User: How can an antibody grip a surface that mixes charged side chains, exposed backbone and nonpolar patches, when every polar group it buries must give up water? My target is a bacterial lysine--tRNA ligase, possibly just one domain.

Target: MELQFVESSMIQAFGYDEKTETLLVIFNSGKTYQYSEVPKETYEGLLASDSKGSYMRNFVIDCYPYVLMKKR

Starting Fv: VH: QVQLVQSGAEVKKPGASVKVSCKAFGYTFTGHAIHWVRQAPGQGLEWVGYIFPKRGRTSYAQKFQGRVTMTRDTSISTAYMELSRLRSDDTAVYYCARPSDQDDPSLFFQYWGQGTMVTVSS VL: DIQMTQSPSSVSASVGDRVTIACRASQSINDFLNWYQQRPGKAPQLLIYAADDLASGVPSRFSGSGSGTDFTLTINSLQPEDFATYYCQQIRNRPYTFGGGTKLEIK

The predicted pose of the binder on its target:
Amino acid sequence: MELQFVESSMIQAFGYDEKTETLLVIFNSGKTYQYSEVPKETYEGLLASDSKGSYMRNFVIDCYPYVLMKKR
Amino acid sequence: QVQLVQSGAEVKKPGASVKVSCKAFGYTFTGHAIHWVRQAPGQGLEWVGYIFPKRGRTSYAQKFQGRVTMTRDTSISTAYMELSRLRSDDTAVYYCARPSDQDDPSLFFQYWGQGTMVTVSS
Amino acid sequence: DIQMTQSPSSVSASVGDRVTIACRASQSINDFLNWYQQRPGKAPQLLIYAADDLASGVPSRFSGSGSGTDFTLTINSLQPEDFATYYCQQIRNRPYTFGGGTKLEIK
């Protein structure tokens, strides 16, 4: 999974694995969430969005199961 | 306080459908999934599926695909599970459950409804 | 589907005993494993999440360990209220399967 680093008020980076339908999101808070069962269309929408924070709030947060990744 | 209150026990004949409700209290209903888990008498727990109330996204265990439908009504903070073409081996207690709070965001079911007994007999 | 195998299926023990319950996944689930306690006639209650983290309000005599495929729940100094059925659950991939359960009975 390759990370896309972005300029956003909410997130630092995200990455997607189409085969496992997994979206990894690194928030500006330093927390990393792994969202599961995320369709490719949702990832592509995030990629294409003008506001990553707005897209996350509307289409990802509270829409897919997730785990908080333990710190390394 | 978070609370999930389920509808009352149901007795059904084979081939019928049942719709169990789960009303949520004490939190923002659209902020968390509702999972459904069943337990046949004297048996273990079996995950049926979930719904994310915000956009109505559902996922079902393949065993129930085509027979189960999960819906919600956000105006009354209520989730529903409907199981059709009932068989005797669908006799079970059906639980709704909610994952833990956002500060502990994993798929572990901290809050459970009281359960709804569904009995399927001829 | 990821199969979760619990052993033993039942155990008899006395108050004060140390009890260990095993749970094995058919493929790696990292640390995405929960433990639940279910008393007769009640809904399950969360004990352990992320393999080894105690849920809020759970007594310290409960502990979890393991990662990958092999996990254990340990109860030190068994109390009367601990006689119940215990389930593991994997949350790595749907369906989010449970183990078959371990019934802990008074000896």

Reply: It has to replace that water with suitable partners while matching the surface's shape. All structures and binding effects here are computed by a model, not measured. Numbering is sequential along each chain, rather than by an antibody scheme.

User: VH Lys54 hydrogen-bonds to the backbone of target Arg57 and Ile61 and rests against Asp62. What does Lys54→Ile do?

Reply: Predicted binding is reduced, and the mutant cannot be placed reliably. Lysine's amine probably suits those backbone carbonyls, to which isoleucine's side chain cannot donate. The starting Fv remains the working design.

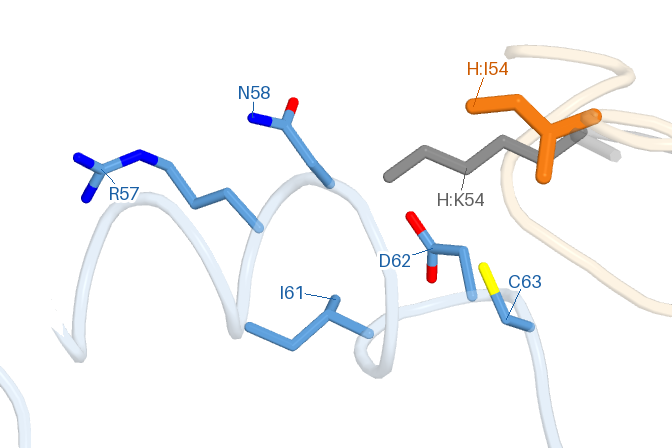
VH Lys54→Ile overlaid on the earlier pose, with the old side chain gray, the new one orange, and target residues including Arg57, Ile61 and Asp62 blue. Only one of the repeated predictions is pictured each time, with dashes for its possible hydrogen bonds; the text goes by what most predictions agree on, which may be fewer bonds.

User: VH Ser59 only grazes target Glu37. What about Ser59→Arg?

Reply: Predicted binding is essentially unchanged, so serine stays. Arginine also just brushes Glu37, while VH Arg57 gains contact with target Pro39. A nearby opposite charge apparently adds little without forming a salt bridge.

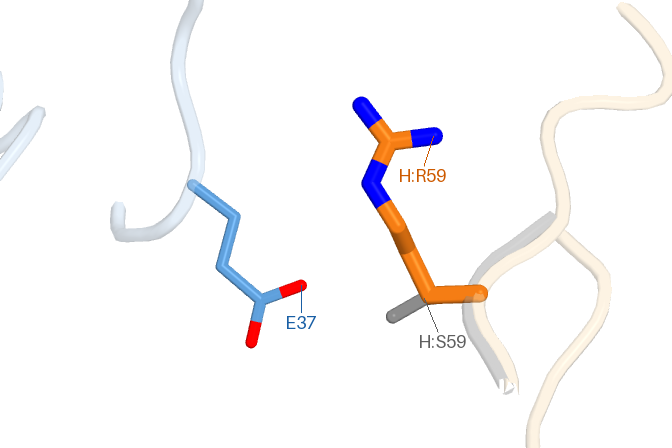
VH Ser59→Arg beside target Glu37.

User: And VH Ser106→Ile, in CDR-H3, where serine lightly touches target Tyr66 and Val67?

Reply: That swap is computed to be unfavorable and is dropped. No dependable pose emerges; the position may need something small and polar.

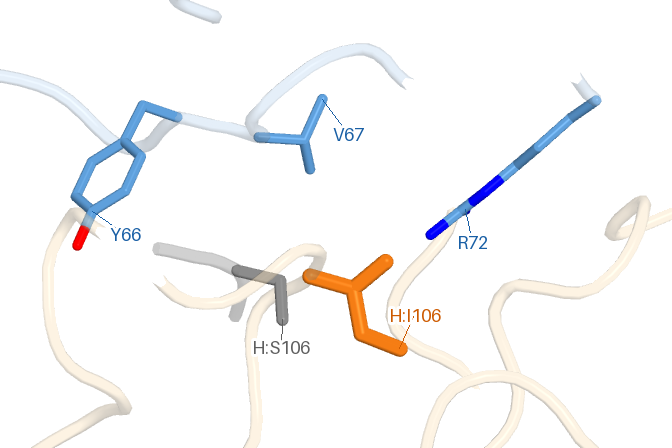
VH Ser106→Ile with target Tyr66, Val67 and Arg72.

User: In CDR-H2, VH Tyr50 hydrogen-bonds to target Glu37 and lies against it and Pro65. How does Tyr50→Val fare?

Reply: Predicted affinity falls, and tyrosine stays. The mutant's placement is uncertain, but valine has neither a hydrogen-bonding side chain nor a broad ring, which likely explains the loss.

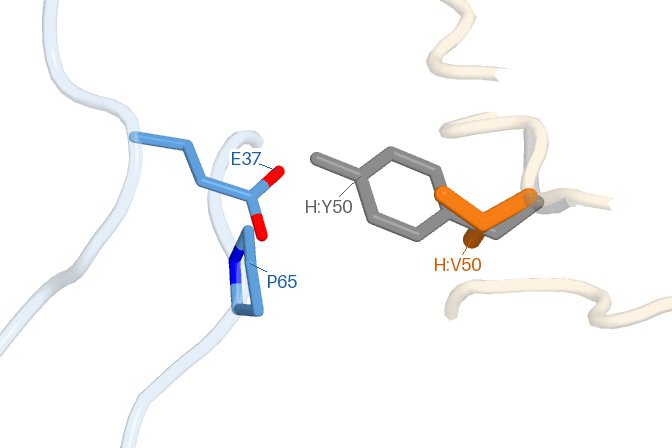
VH Tyr50→Val overlaid on the earlier pose, with target Glu37 and Pro65.

User: What about VH Tyr50→Asn, facing the same residues?

Reply: Predicted binding is again reduced, with no trustworthy pose. Asparagine can donate hydrogen bonds, but is probably too short to reach target Glu37 while covering Pro65.

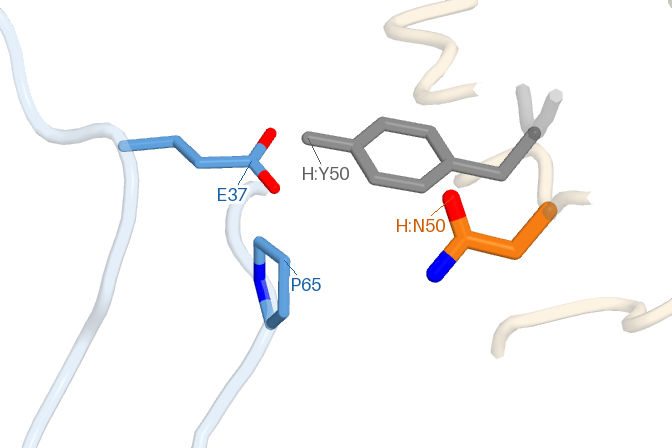
VH Tyr50→Asn with target Glu37 and Pro65.

User: VH Arg55, in the same loop, hydrogen-bonds to the backbone of target Asn58 and leans on Phe59 and Cys63. What follows from Arg55→Ser?

Reply: It is computed to be unfavorable, so arginine stays. The new geometry is unresolved, but serine presumably cannot span the distance to this helical stretch of the target.

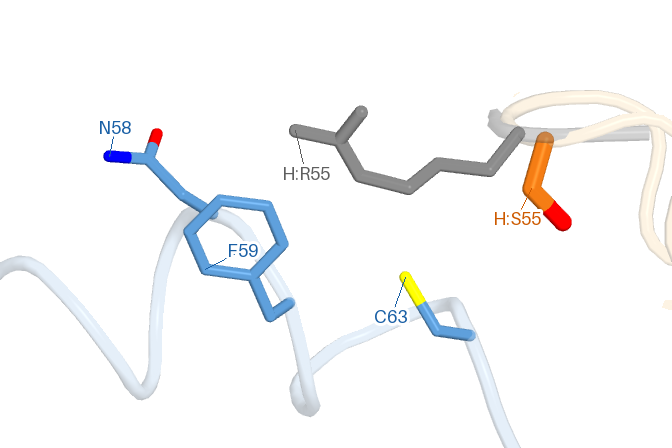
VH Arg55→Ser with target Asn58, Phe59 and Cys63.

User: VH Gly31, in CDR-H1, scarcely reaches target Asp62. What does Gly31→Arg do?

Reply: Predicted affinity rises, and this mutant becomes the working design. Arg31 lies against Asp62 and forms a salt bridge with it, while VH Asp103 picks up contact with target Leu68. The gain probably comes from pairing a carboxylate to which glycine offers no side chain.

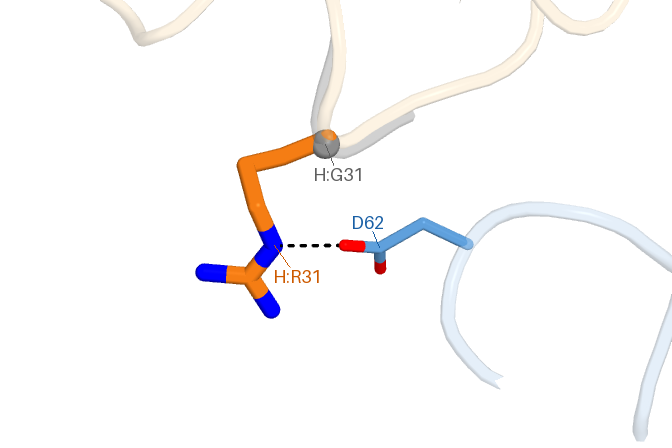
VH Gly31→Arg beside target Asp62.

User: In this design, VH Ser106 sits against target Tyr66 and hydrogen-bonds to its backbone through both its own backbone and its hydroxyl. What about Ser106→Pro?

Reply: Predicted binding is reduced, so serine is retained. No reliable pose is available, but proline lacks both the hydroxyl and a backbone NH, making it a plausible misfit against a strand.

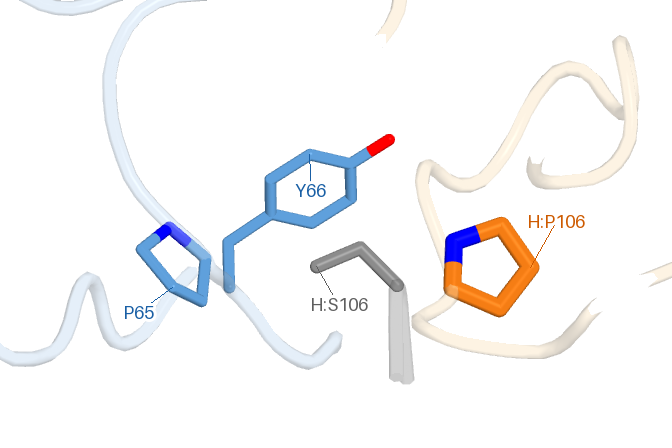
VH Ser106→Pro with target Pro65 and Tyr66.

User: VH Tyr50 still contacts target Glu37 and Pro65. How does Tyr50→Arg compare?

Reply: Predicted affinity falls sharply, and the swap is discarded. With the pose uncertain, one can only infer that charge does not replace the ring's fit. Arginine might also be repelled by VH Arg57 and VL Arg94, already near Glu37.

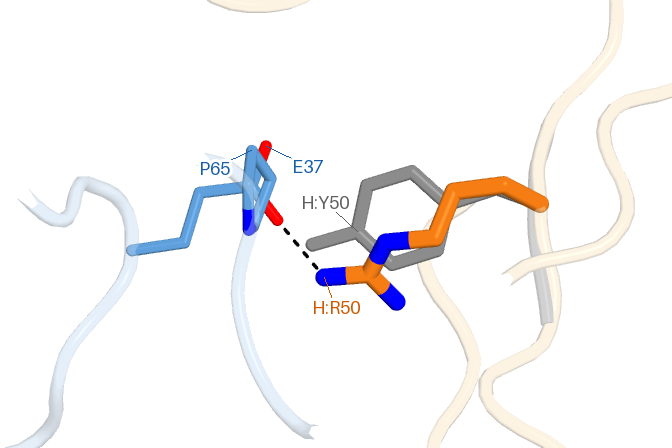
VH Tyr50→Arg with target Glu37 and Pro65.

User: And VH Tyr50→Trp, in that same spot?

Reply: Predicted binding is about unchanged, so the working design keeps tyrosine. Tryptophan preserves the hydrogen bond to target Glu37 and the packing against Glu37 and Pro65. Elsewhere, VH Arg57 shifts its hydrogen bond from Glu37's backbone to target Tyr64, VH Ser59 bonds to Glu37, VL Asp52 pairs with target Lys70, and VH Asp103 leaves target Leu68. The position seems to need an aromatic ring bearing a donor.

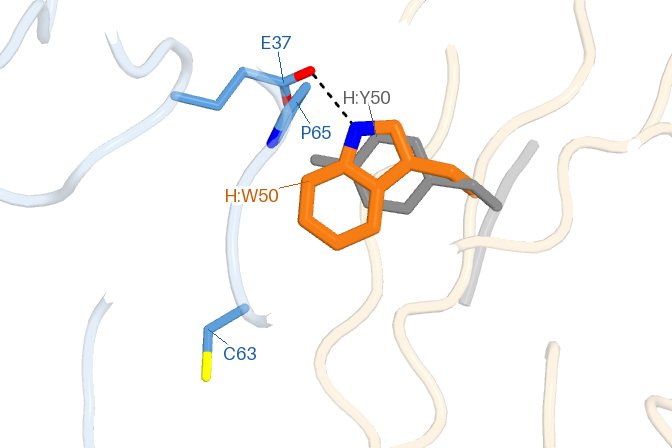
VH Tyr50→Trp with target Glu37, Cys63 and Pro65.

User: What happens with VH Lys54→Arg, where lysine bonds to the backbone of target Arg57 and Ile61?

Reply: The swap is computed to be unfavorable, and lysine stays. The mutant has no well-defined pose. Since isoleucine and arginine both fall short, the site probably favors lysine's compact charged tip, which a broad, flat guanidinium cannot mimic.

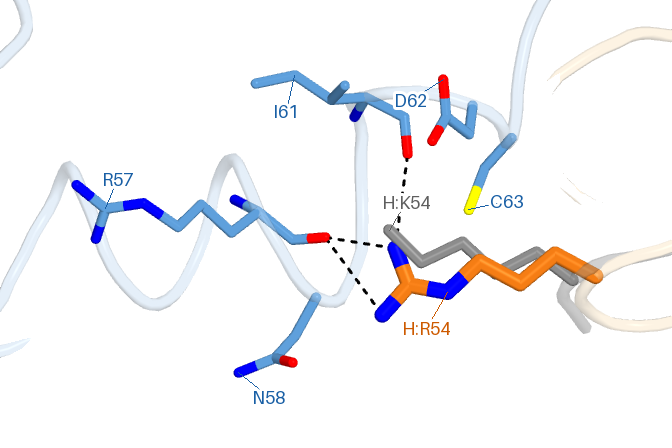
VH Lys54→Arg near target Arg57, Ile61 and Asp62.

User: And VH Ser106→Leu, given serine's bonds to target Tyr66?

Reply: Predicted affinity falls, again without a dependable placement, so serine remains. Leucine, isoleucine and proline all remove the hydroxyl and add nonpolar bulk, and either change could be responsible.

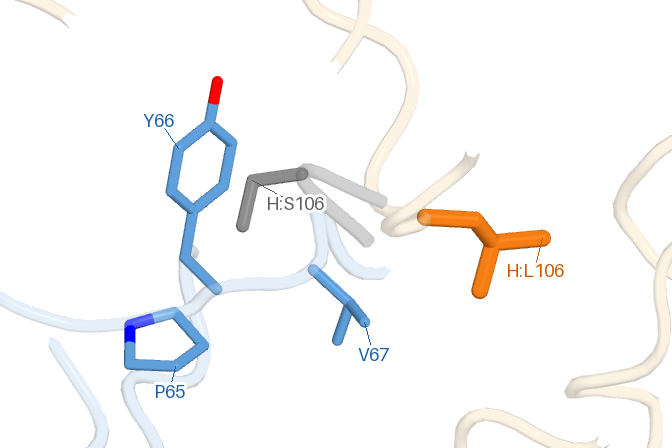
VH Ser106→Leu overlaid on the earlier pose, with target Pro65, Tyr66 and Val67.

User: Next door, VH Pro105 rests on target Val67. What does Pro105→Ser do?

Reply: Predicted binding is greatly improved, and Ser105 joins Arg31 in the working design. Serine keeps the Val67 contact and hydrogen-bonds to the backbone of target Tyr66. VH Asp104 now pairs backbone to backbone with target Leu68, VH Asp103 trades its Leu68 contact for a bond from its backbone to target Tyr33, and VH Ser59 bonds to target Glu37. Removing proline's ring likely lets CDR-H3 settle along the target strand while supplying new donors.

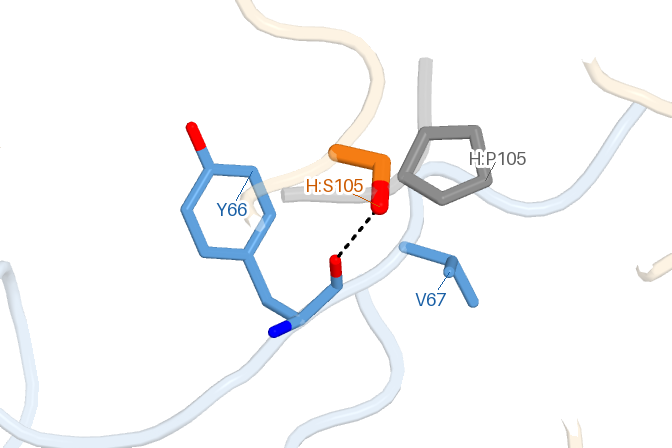
VH Pro105→Ser with target Tyr66 and Val67.

User: With the backbone of VH Asp103 bonded to target Tyr33, what about Asp103→Met?

Reply: Predicted binding is reduced, so aspartate stays. Methionine makes no lasting contact with the target. Aspartate may help position the loop, perhaps through attraction to nearby target Lys31, so even a backbone bond could depend on the side chain.

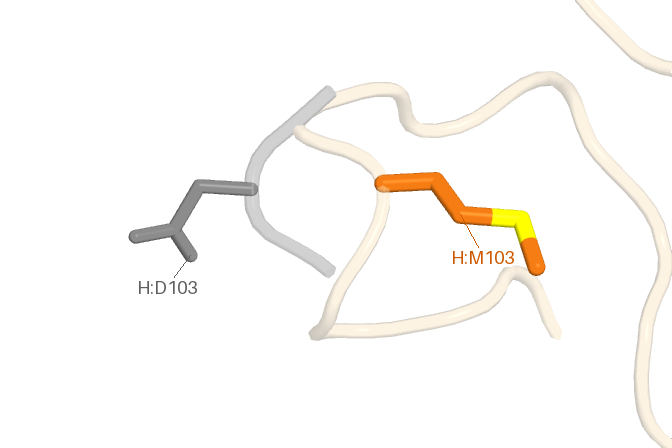
VH Asp103→Met, with the old binder overlaid on the new pose and no target residue close enough to draw.

User: VL Arg92, in CDR-L3, has no persistent target contact. How does Arg92→Pro fare?

Reply: It is computed to be favorable and enters the working design. Proline makes no steady contact either, so the contacts do not explain the gain. It might stiffen the loop that carries VL Arg94.

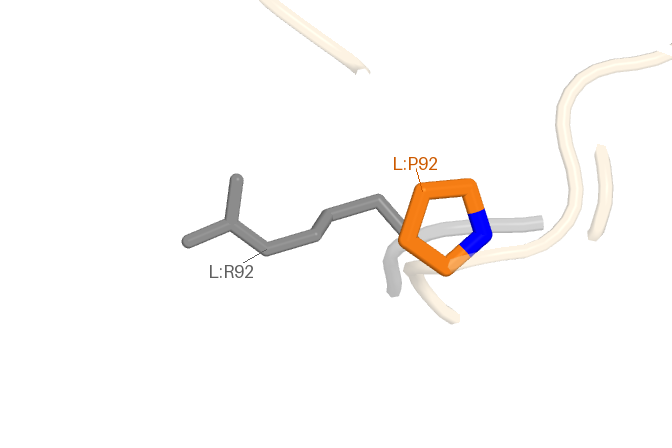
VL Arg92→Pro, with no target residue near enough to show.

User: Which design ranks best overall?

Reply: The one combining VH Gly31→Arg, VH Pro105→Ser and VL Arg92→Pro. Its predicted binding is greatly improved over the start, and its interface is modelled with confidence.

Final Fv: VH: QVQLVQSGAEVKKPGASVKVSCKAFGYTFTRHAIHWVRQAPGQGLEWVGYIFPKRGRTSYAQKFQGRVTMTRDTSISTAYMELSRLRSDDTAVYYCARPSDQDDSSLFFQYWGQGTMVTVSS VL: DIQMTQSPSSVSASVGDRVTIACRASQSINDFLNWYQQRPGKAPQLLIYAADDLASGVPSRFSGSGSGTDFTLTINSLQPEDFATYYCQQIPNRPYTFGGGTKLEIK

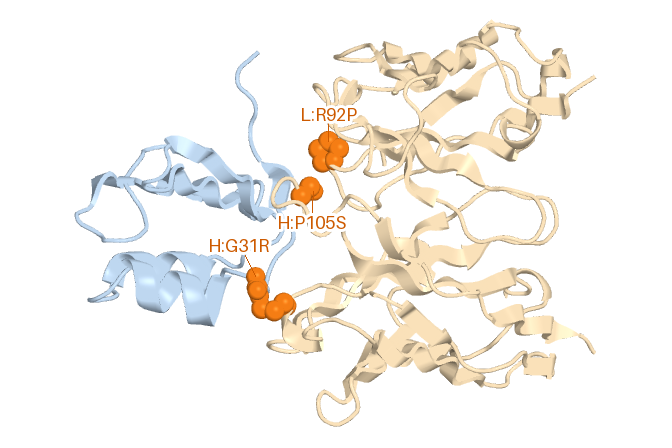
The whole final complex, with the target pale blue, the binder pale orange and side chains that differ from the start as orange spheres.

User: What does this target want from a binder?

Reply: The predictions favor an aromatic core around target Pro65: tyrosine or tryptophan at VH 50, donating to target Glu37, alongside VH Phe52 and the aliphatic VH Leu107, neither of which is varied here. They favor lysine at VH 54 and arginine at VH 55 to reach the target's backbone, and serines at VH 105 and 106 to bond along the strand at target Tyr66.

Around this core, the modelled charges pair up: VH Arg31 with target Asp62, VH Asp103 with target Lys31, VL Arg94 with target Glu37, and VL Asp52 and Asp53 with target Lys70. Proline is favored at VL 92, apparently indirectly.

The predictions argue against losing the ring at VH 50, shortening VH 55, or placing methionine at VH 103, proline at VH 105 or 106, or bulky nonpolar residues at VH 106. Even keeping the charge, as arginine does at VH 54, appears insufficient without the matching shape.